# Editing a minibinder against a bacterial DUF6306 protein

The surface this binder covers is a mostly helical face of a bacterial DUF6306 domain-containing protein, where nonpolar side chains lie among polar and charged ones. The binder has 65 residues in three helices. All structures and binding outcomes here are computed, not measured.

Target sequence: MNRNTAGGVIEFLNRMLEAERAGVKVLSDLIPKIANARTRELARKFLRDEGMNCQILKAMIENAGHEASKETGDFVQKVEALPNVDEKIALLIKGQEWVAKEIRKNRNAAANVSEGMFLEAIKIQHEENVDALKELVGESASGGK

Starting binder: MSYFERFEKRFESFLEKYEKNDSSDDDEDYETAKKLLKLFKKLYKAFKKIENDDEIYEYFSNILK

The predicted pose of the binder on its target:
């Protein structure tokens, strides 16, 4: 009896879906422009991760009897407005952190245990992906090549 | 081992405990869990085969629509 807003859960899942969809679009456009092979390969991993997340989140929403959002949100336009790849990568990292933070804030919203387990998995995935990307960018900045 | 492989093992362990719990009158959570795990496995298998960015984008084209 601790569910206060059933519509709030669906709104949350759709916000996460829209964020992951934005990530797919951003990564698809960005990957061909990444010069560093290790960074490019990690970005391909992010693309696969976020694509899977889109399908899983869509399934959660539809299993609850709701239509999944087809919107992407404004993150794509924010990234597109930046002039170079390094700035786009920095904003991408912030977007990844935002998703993990939102899931942490909403960890009790899940309709059932299985959906909660998938949301936790997505959170940890983003945390690990952020750590990996920050390490590669930090190595490049320090001349670790 | 990748996070997805670790997650799969944890999720399968959850399903095993759920079956033993004998909560048949509220099996909707169990059926939802099975559907999500089946989808996860299908996607994971597909993504292991994807070798280039055009294939990834094409696979998710319906999500972007």

Each design edits the baseline, meaning the best binder so far, and is compared with it.

## Design 1

Q: For predicted binding, is the F7->L, D29->E, K65->N variant an upgrade or a downgrade?

A: Neither; a sideways move. The edits shrink a nonpolar side chain in helix 1, lengthen an acid in helix 2 and remove the last residue's positive charge. The binder cannot be placed reliably on the target before or after, so the starting sequence stays the baseline.

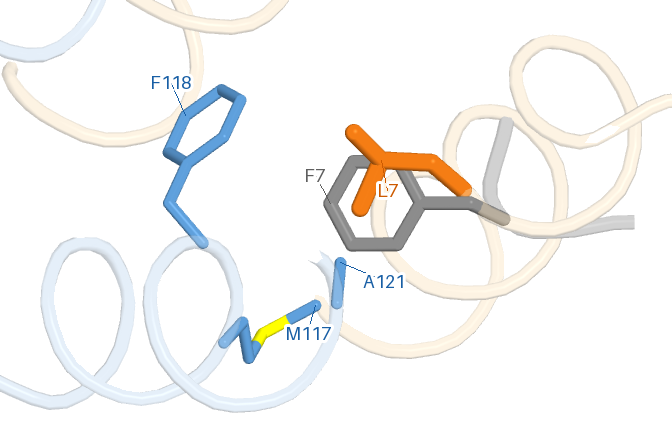
Binder edit F7->L by target M117, F118 and A121, with the old side chain gray, the new one orange and target residues blue. In every panel, a dashed line is a polar contact in that particular model; the text follows the consensus of the predictions, so the two can differ.

## Design 2

Q: Can you say whether F4->H raises predicted binding?

A: It does. The binder now takes a credible position, with H4 in helix 1 against target M52. Histidine keeps a flat ring but adds polarity, which may suit a partly exposed site, though the earlier pose is too uncertain to compare. This becomes the baseline.

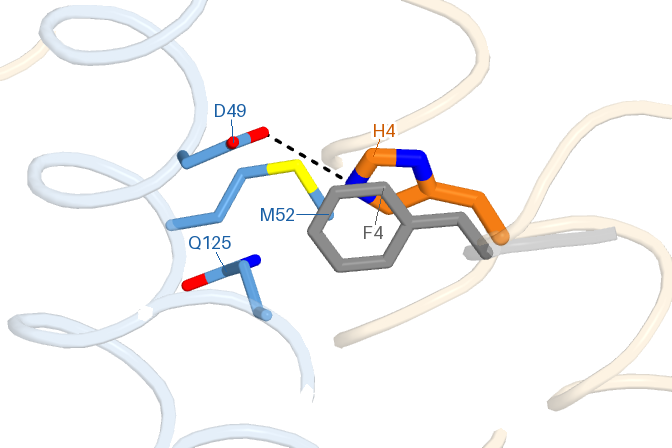
F4->H by target D49, M52 and Q125.

## Design 3

Q: What happens to predicted affinity when F7->L, L36->N and E51->Y are introduced?

A: It falls steeply, and the pose becomes unreliable. In the baseline, F7 lies against target M117, F118 and A121, and L36 against target A59, M60 and F118; loop residue E51 has no consistent partner. Polar asparagine seems ill suited to that greasy patch, but no edit is isolated.

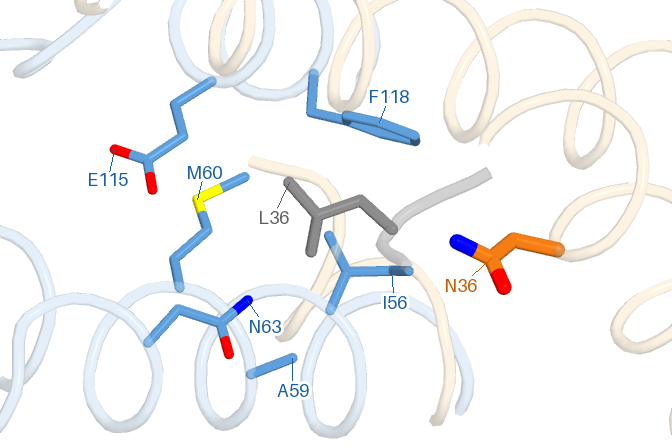
L36->N, with the variant laid onto the earlier design's pose, by target A59, M60 and F118.

## Design 4

Q: Do F40->L, E51->Y and L64->D undermine the baseline's predicted binding?

A: Yes, severely, leaving no trustworthy pose. Of the original residues, only F40 in helix 2 steadily touches the target, at M52 and F118. Losing its ring may leave a hollow there, although the new tyrosine or the charge at the end of helix 3 could also contribute.

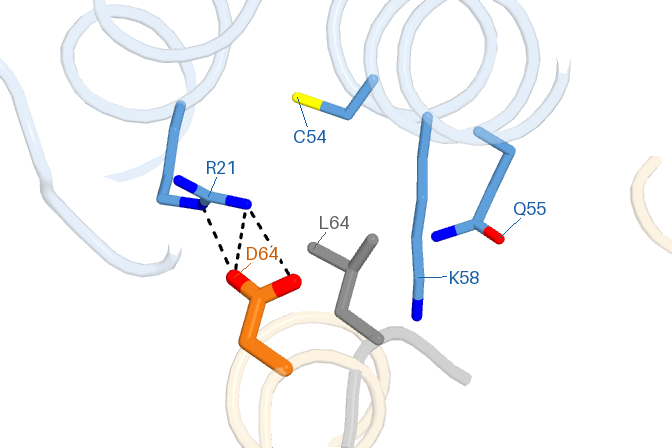
L64->D by target R21, C54, Q55 and K58.

## Design 5

Q: Is L36->I predicted to make this a weaker binder?

A: Yes, weaker, with an uncertain placement. Isoleucine matches leucine in size but branches next to the backbone and favors helices less. The patch formed by target A59, M60 and F118 apparently needs the right shape as well as a nonpolar partner.

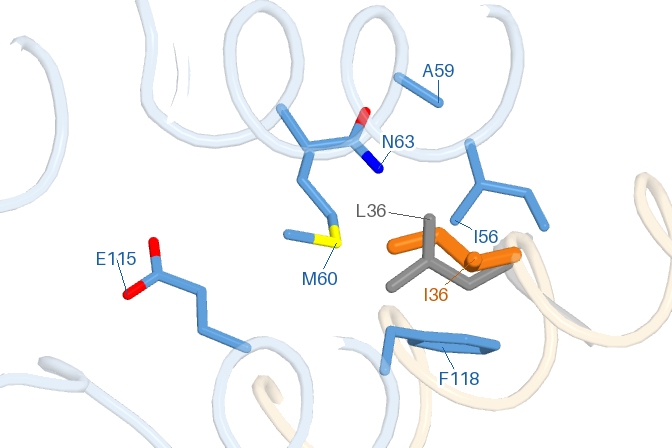
L36->I by target A59, M60 and F118.

## Design 6

Q: Which better describes the L43->M variant in the prediction: stronger than the baseline, or weaker?

A: A weaker binder, without a dependable pose. L43, in helix 2, rests on target M52 and Q55. Methionine is also nonpolar, but its longer, more flexible chain probably fills this spot less snugly.

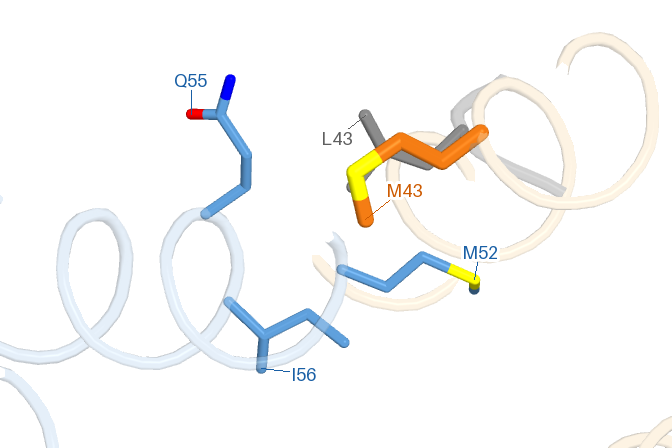
L43->M by target M52, Q55 and I56.

## Design 7

Q: For modelled binding, is the Y3->I, F7->V, F47->M variant an upgrade or a downgrade?

A: A downgrade, and the pose is in doubt. Three aromatic rings go at once. Y3 touches target I124 and A121 and hydrogen-bonds to the latter's backbone, which isoleucine's side chain cannot do. F7 covers target M117, F118 and A121, and F47 meets target R48 and M52. Any of these losses could matter.

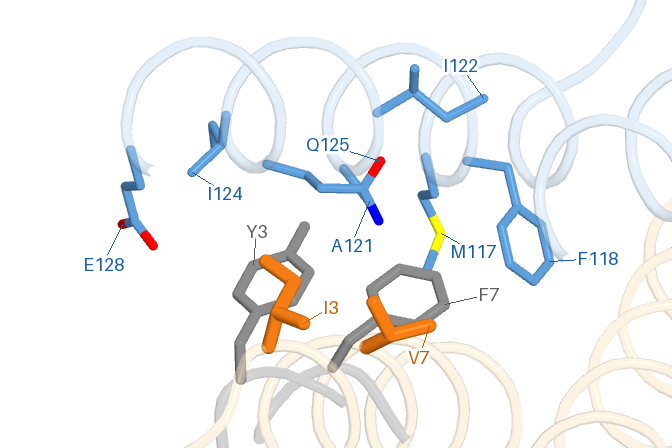
Y3->I and F7->V by target M117, F118, A121 and I124.

## Design 8

Q: Does L43->F raise predicted binding?

A: It doesn't; it lowers it sharply, and no clear pose survives. A rigid ring likely crowds the space that leucine occupies beside target M52 and Q55. Together with the methionine result, this suggests a site closely matched to leucine.

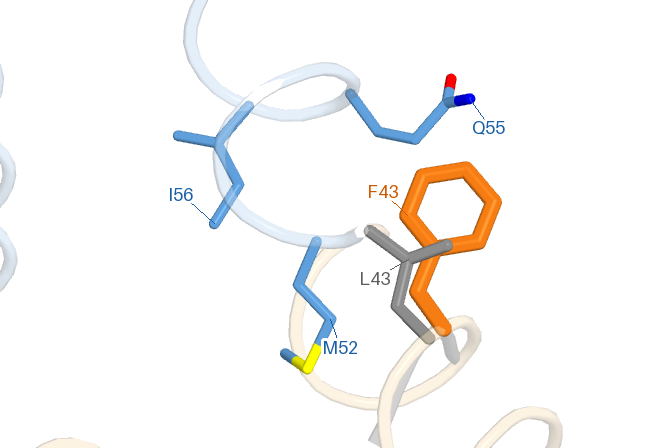
L43->F by target M52, Q55 and I56.

## Design 9

Q: What happens to computed affinity with L36->N, F47->V and Y57->L?

A: It falls, and the placement becomes uncertain. Asparagine again replaces the leucine facing target A59, M60 and F118. Smaller side chains also replace F47, against target R48 and M52, and helix 3's Y57, against target S28. Thinner nonpolar cover is a plausible shared cause.

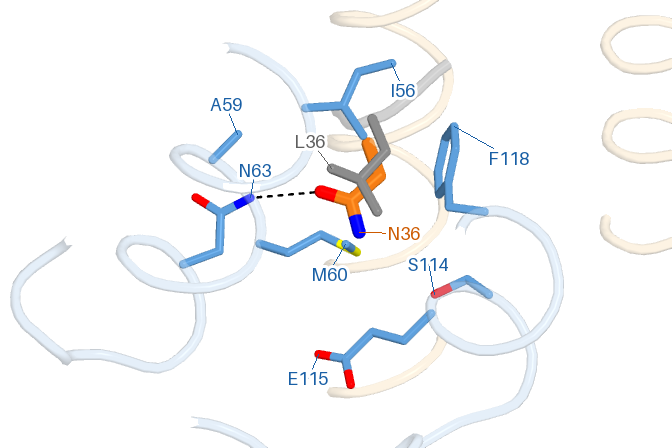
L36->N by target A59, M60 and F118.

## Design 10

Q: Do R10->G, Y57->E and I63->G undermine the baseline's modelled binding?

A: Yes, heavily, with no convincing pose left. R10 only grazes target M117, while Y57 touches target S28 and I63 touches target Q55. The edits swap a ring for a charge and put glycine into helices 1 and 3, so the binder's own fold may suffer along with its contacts.

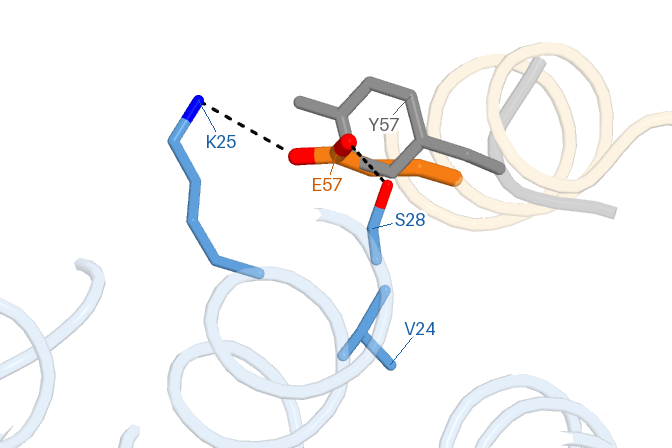
Y57->E by target V24, K25 and S28.

## Design 11

Q: Is L64->I expected to weaken binding?

A: No, predicted binding is about unchanged. Isoleucine reaches target V24, where leucine has no steady contact, while binder D29 loses touch with target N112. These small shifts may cancel, and the edit is not kept.

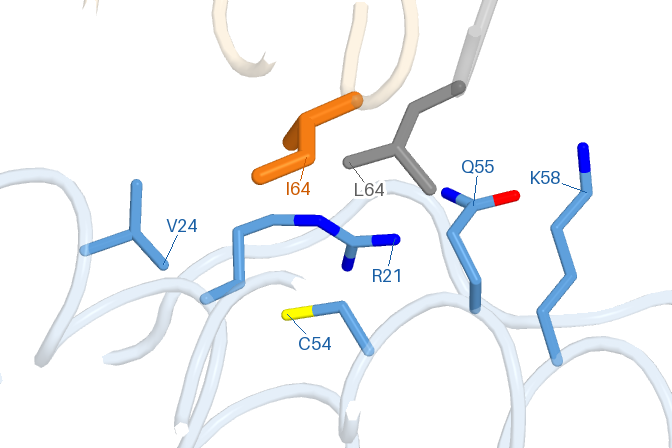
L64->I by target R21, V24 and Q55.

## Design 12

Q: Is the F7->V, F47->M, D53->V variant predicted to be stronger than the baseline, or weaker?

A: A much stronger binder in the model, and the new baseline. In helix 3, D53 gives up a salt bridge with target R44, and V53 settles against target S28, I31 and L47, a largely nonpolar spot that suits valine. M47 keeps the contacts with target R48 and M52 and adds a backbone hydrogen bond to R48. V7 retains only target F118.

Elsewhere, binder R6 gains a salt bridge with target E128, D29 hydrogen-bonds to the backbone of target V113 and S114, and binder F14 leaves S114. Design 7 shares the edits at 7 and 47, which points toward V53, but it also carries Y3->I, so the credit remains uncertain.

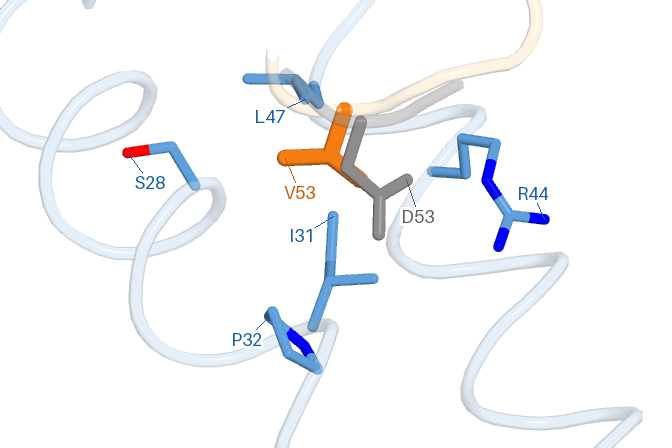
D53->V by target S28, I31, R44 and L47.

## Design 13

Q: For predicted binding, is the L43->P, V53->Q, Y57->L variant an upgrade or a downgrade?

A: A large downgrade, with no reliable pose. Proline probably distorts helix 2 where L43 meets target M52, Q55 and I56. Glutamine brings polarity toward target I31 and L47, and leucine replaces the ring spanning target V24, K25 and S28. Their effects cannot be separated.

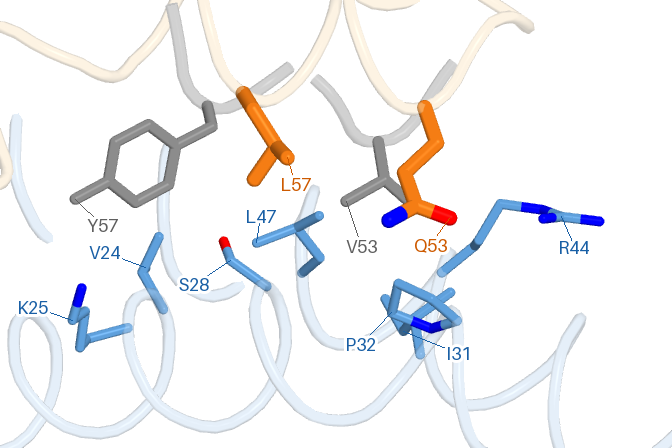
V53->Q and Y57->L by target V24, K25, S28, I31 and L47.

## Design 14

Q: Can you say whether R10->A, T32->L and I63->V raise computed binding?

A: They do, and all three enter the baseline. In helix 2, T32 only brushes target N112, S114 and E115, whereas the longer L32 sits against target N63 and S114. A10, like the arginine, skims target M117. V63 preserves isoleucine's contacts with target C54, Q55 and K58 and its backbone hydrogen bond to target R21.

Binder D29 adds a backbone hydrogen bond to target S114 and L64 gains contact with target R21, while V7 and L36 leave target F118. Leucine's reach and the helix preference of leucine and alanine may all help.

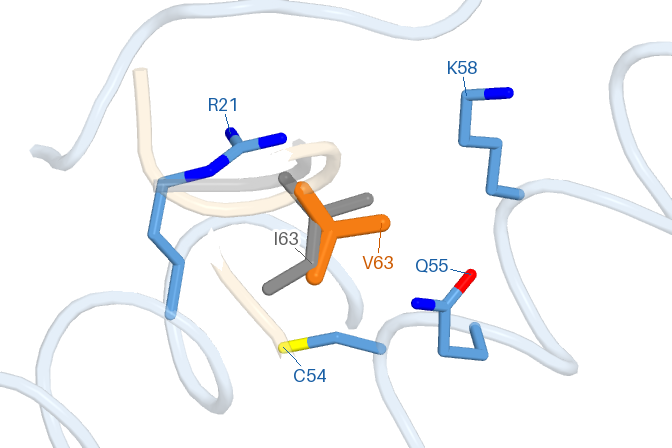
I63->V by target R21, C54, Q55 and K58.

## Design 15

Q: What happens to predicted affinity when F14->Y, I50->L and L64->I are introduced?

A: It holds steady, so the baseline stays. Y14 covers target V113 and M117 just as phenylalanine does. Loop position 50 bonds to target R48 through its backbone, which either side chain allows. I64 touches target V24 and K25, giving up leucine's contact with target R21 and its backbone bond to K25.

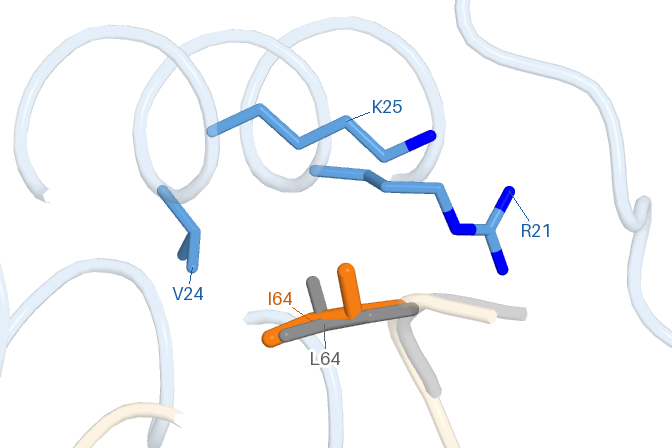
L64->I by target R21, V24 and K25.

## Design 16

Q: Do Y3->I, V7->S and K65->N undermine the baseline's predicted binding?

A: Yes, they undermine it. I3 touches target I124 and Q125 but lacks tyrosine's hydrogen bond to target A121, a plausible though unisolated cause. Positions 7 and 65 remain marginal contacts. Binder D29 loses its backbone bond to target S114, and L32 shifts from S114 to target E115. New contacts from binder L36 to target F118 and binder Y44 to target M52 do not compensate.

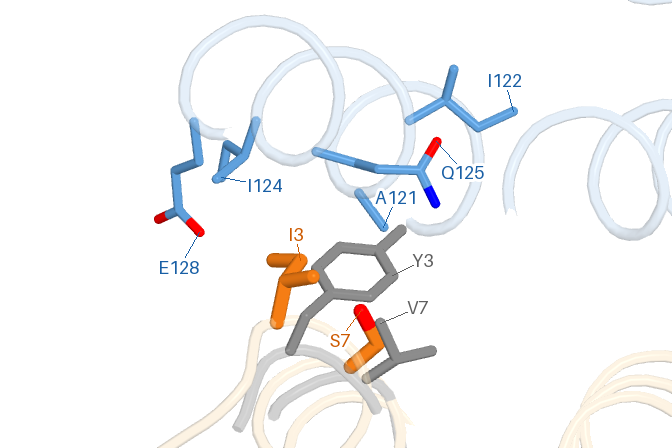
Y3->I and V7->S by target A121, I124 and Q125.

## Design 17

Q: Is V7->L modelled to make this a weaker binder?

A: Yes, weaker. Valine hardly reaches target A121, whereas leucine presses on target F118 and A121, and binder L36 regains F118. The contacts do not explain the loss; touching more of the target is no guarantee of a better prediction.

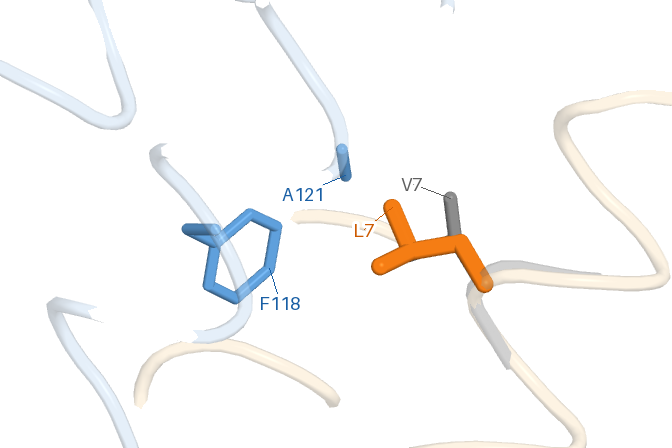
V7->L by target F118 and A121.

## Design 18

Q: Which better describes the A33->V variant in the prediction: stronger than the baseline, or weaker?

A: A weaker binder. The backbone of A33, in helix 2, hydrogen-bonds to target S114; valine replaces that bond with simple contact. Binder D29 also loses its contact with target N112, its bond to target V113 and its backbone bond to S114. The extra bulk likely pushes the helix away from these residues.

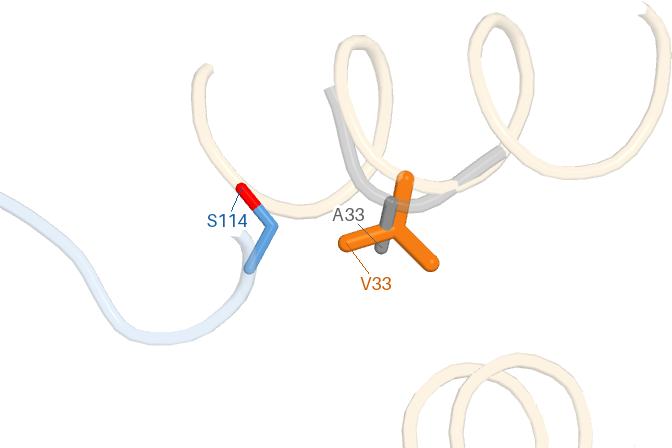
A33->V by target S114.

## Design 19

Q: For predicted binding, is L64->I alone on the present baseline an upgrade or a downgrade?

A: Neither; a sideways move, and leucine stays. Isoleucine keeps target V24 but drops the contact with target R21 and the backbone bond to target K25. This helix end appears to tolerate either shape.

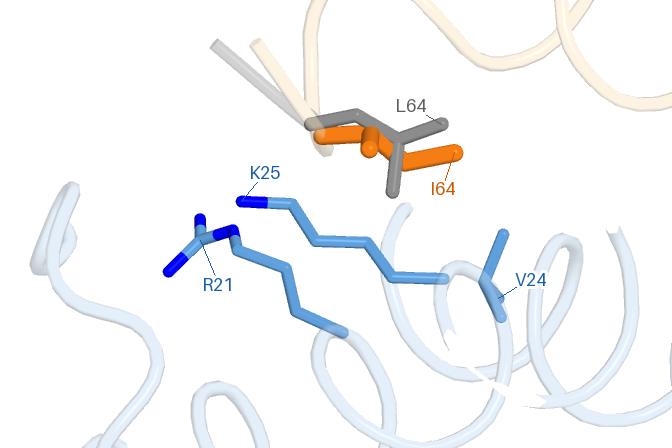
L64->I by target R21, V24 and K25.

## What this target wants from a binder

Design 14 is the best overall, with a confidently modelled interface and predicted binding far above the start. It carries F4->H, F7->V, R10->A, T32->L, F47->M, D53->V and I63->V.

Final binder: MSYHERVEKAFESFLEKYEKNDSSDDDEDYELAKKLLKLFKKLYKAMKKIENVDEIYEYFSNVLK

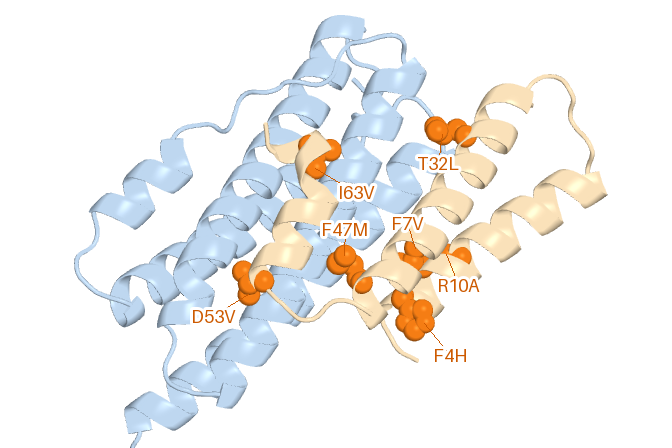
The whole final complex, with the target pale blue, the binder pale orange and side chains that differ from the start as orange spheres.

The predictions favor a nonpolar center on binder helix 2: L36 against target M60, F40 against target M52, I56 and F118, and L43 against target M52, Q55 and I56. Leucine outperforms its tested replacements at 36 and 43. In helix 3, the favored design has a small nonpolar V53 by target I31 and L47, and an aromatic Y57 over target V24, K25 and S28, although neither is tested alone.

Around that center, the models favor polar anchors. Binder Y3 bonds to target A121, R6 pairs with target E128, and D29 and a small A33 bond to target S114, with L32 alongside. Histidine is preferred to phenylalanine at binder position 4, and valine to leucine at 7. Position 64 accepts leucine or isoleucine.

The predictions argue against extra bulk at 33 and 43 and against branching near the backbone at 36. With less certainty, since these edits come in groups, they also disfavor polar side chains at 36 and 53, loss of the rings at 3, 40 and 57, and glycine or proline within the helices.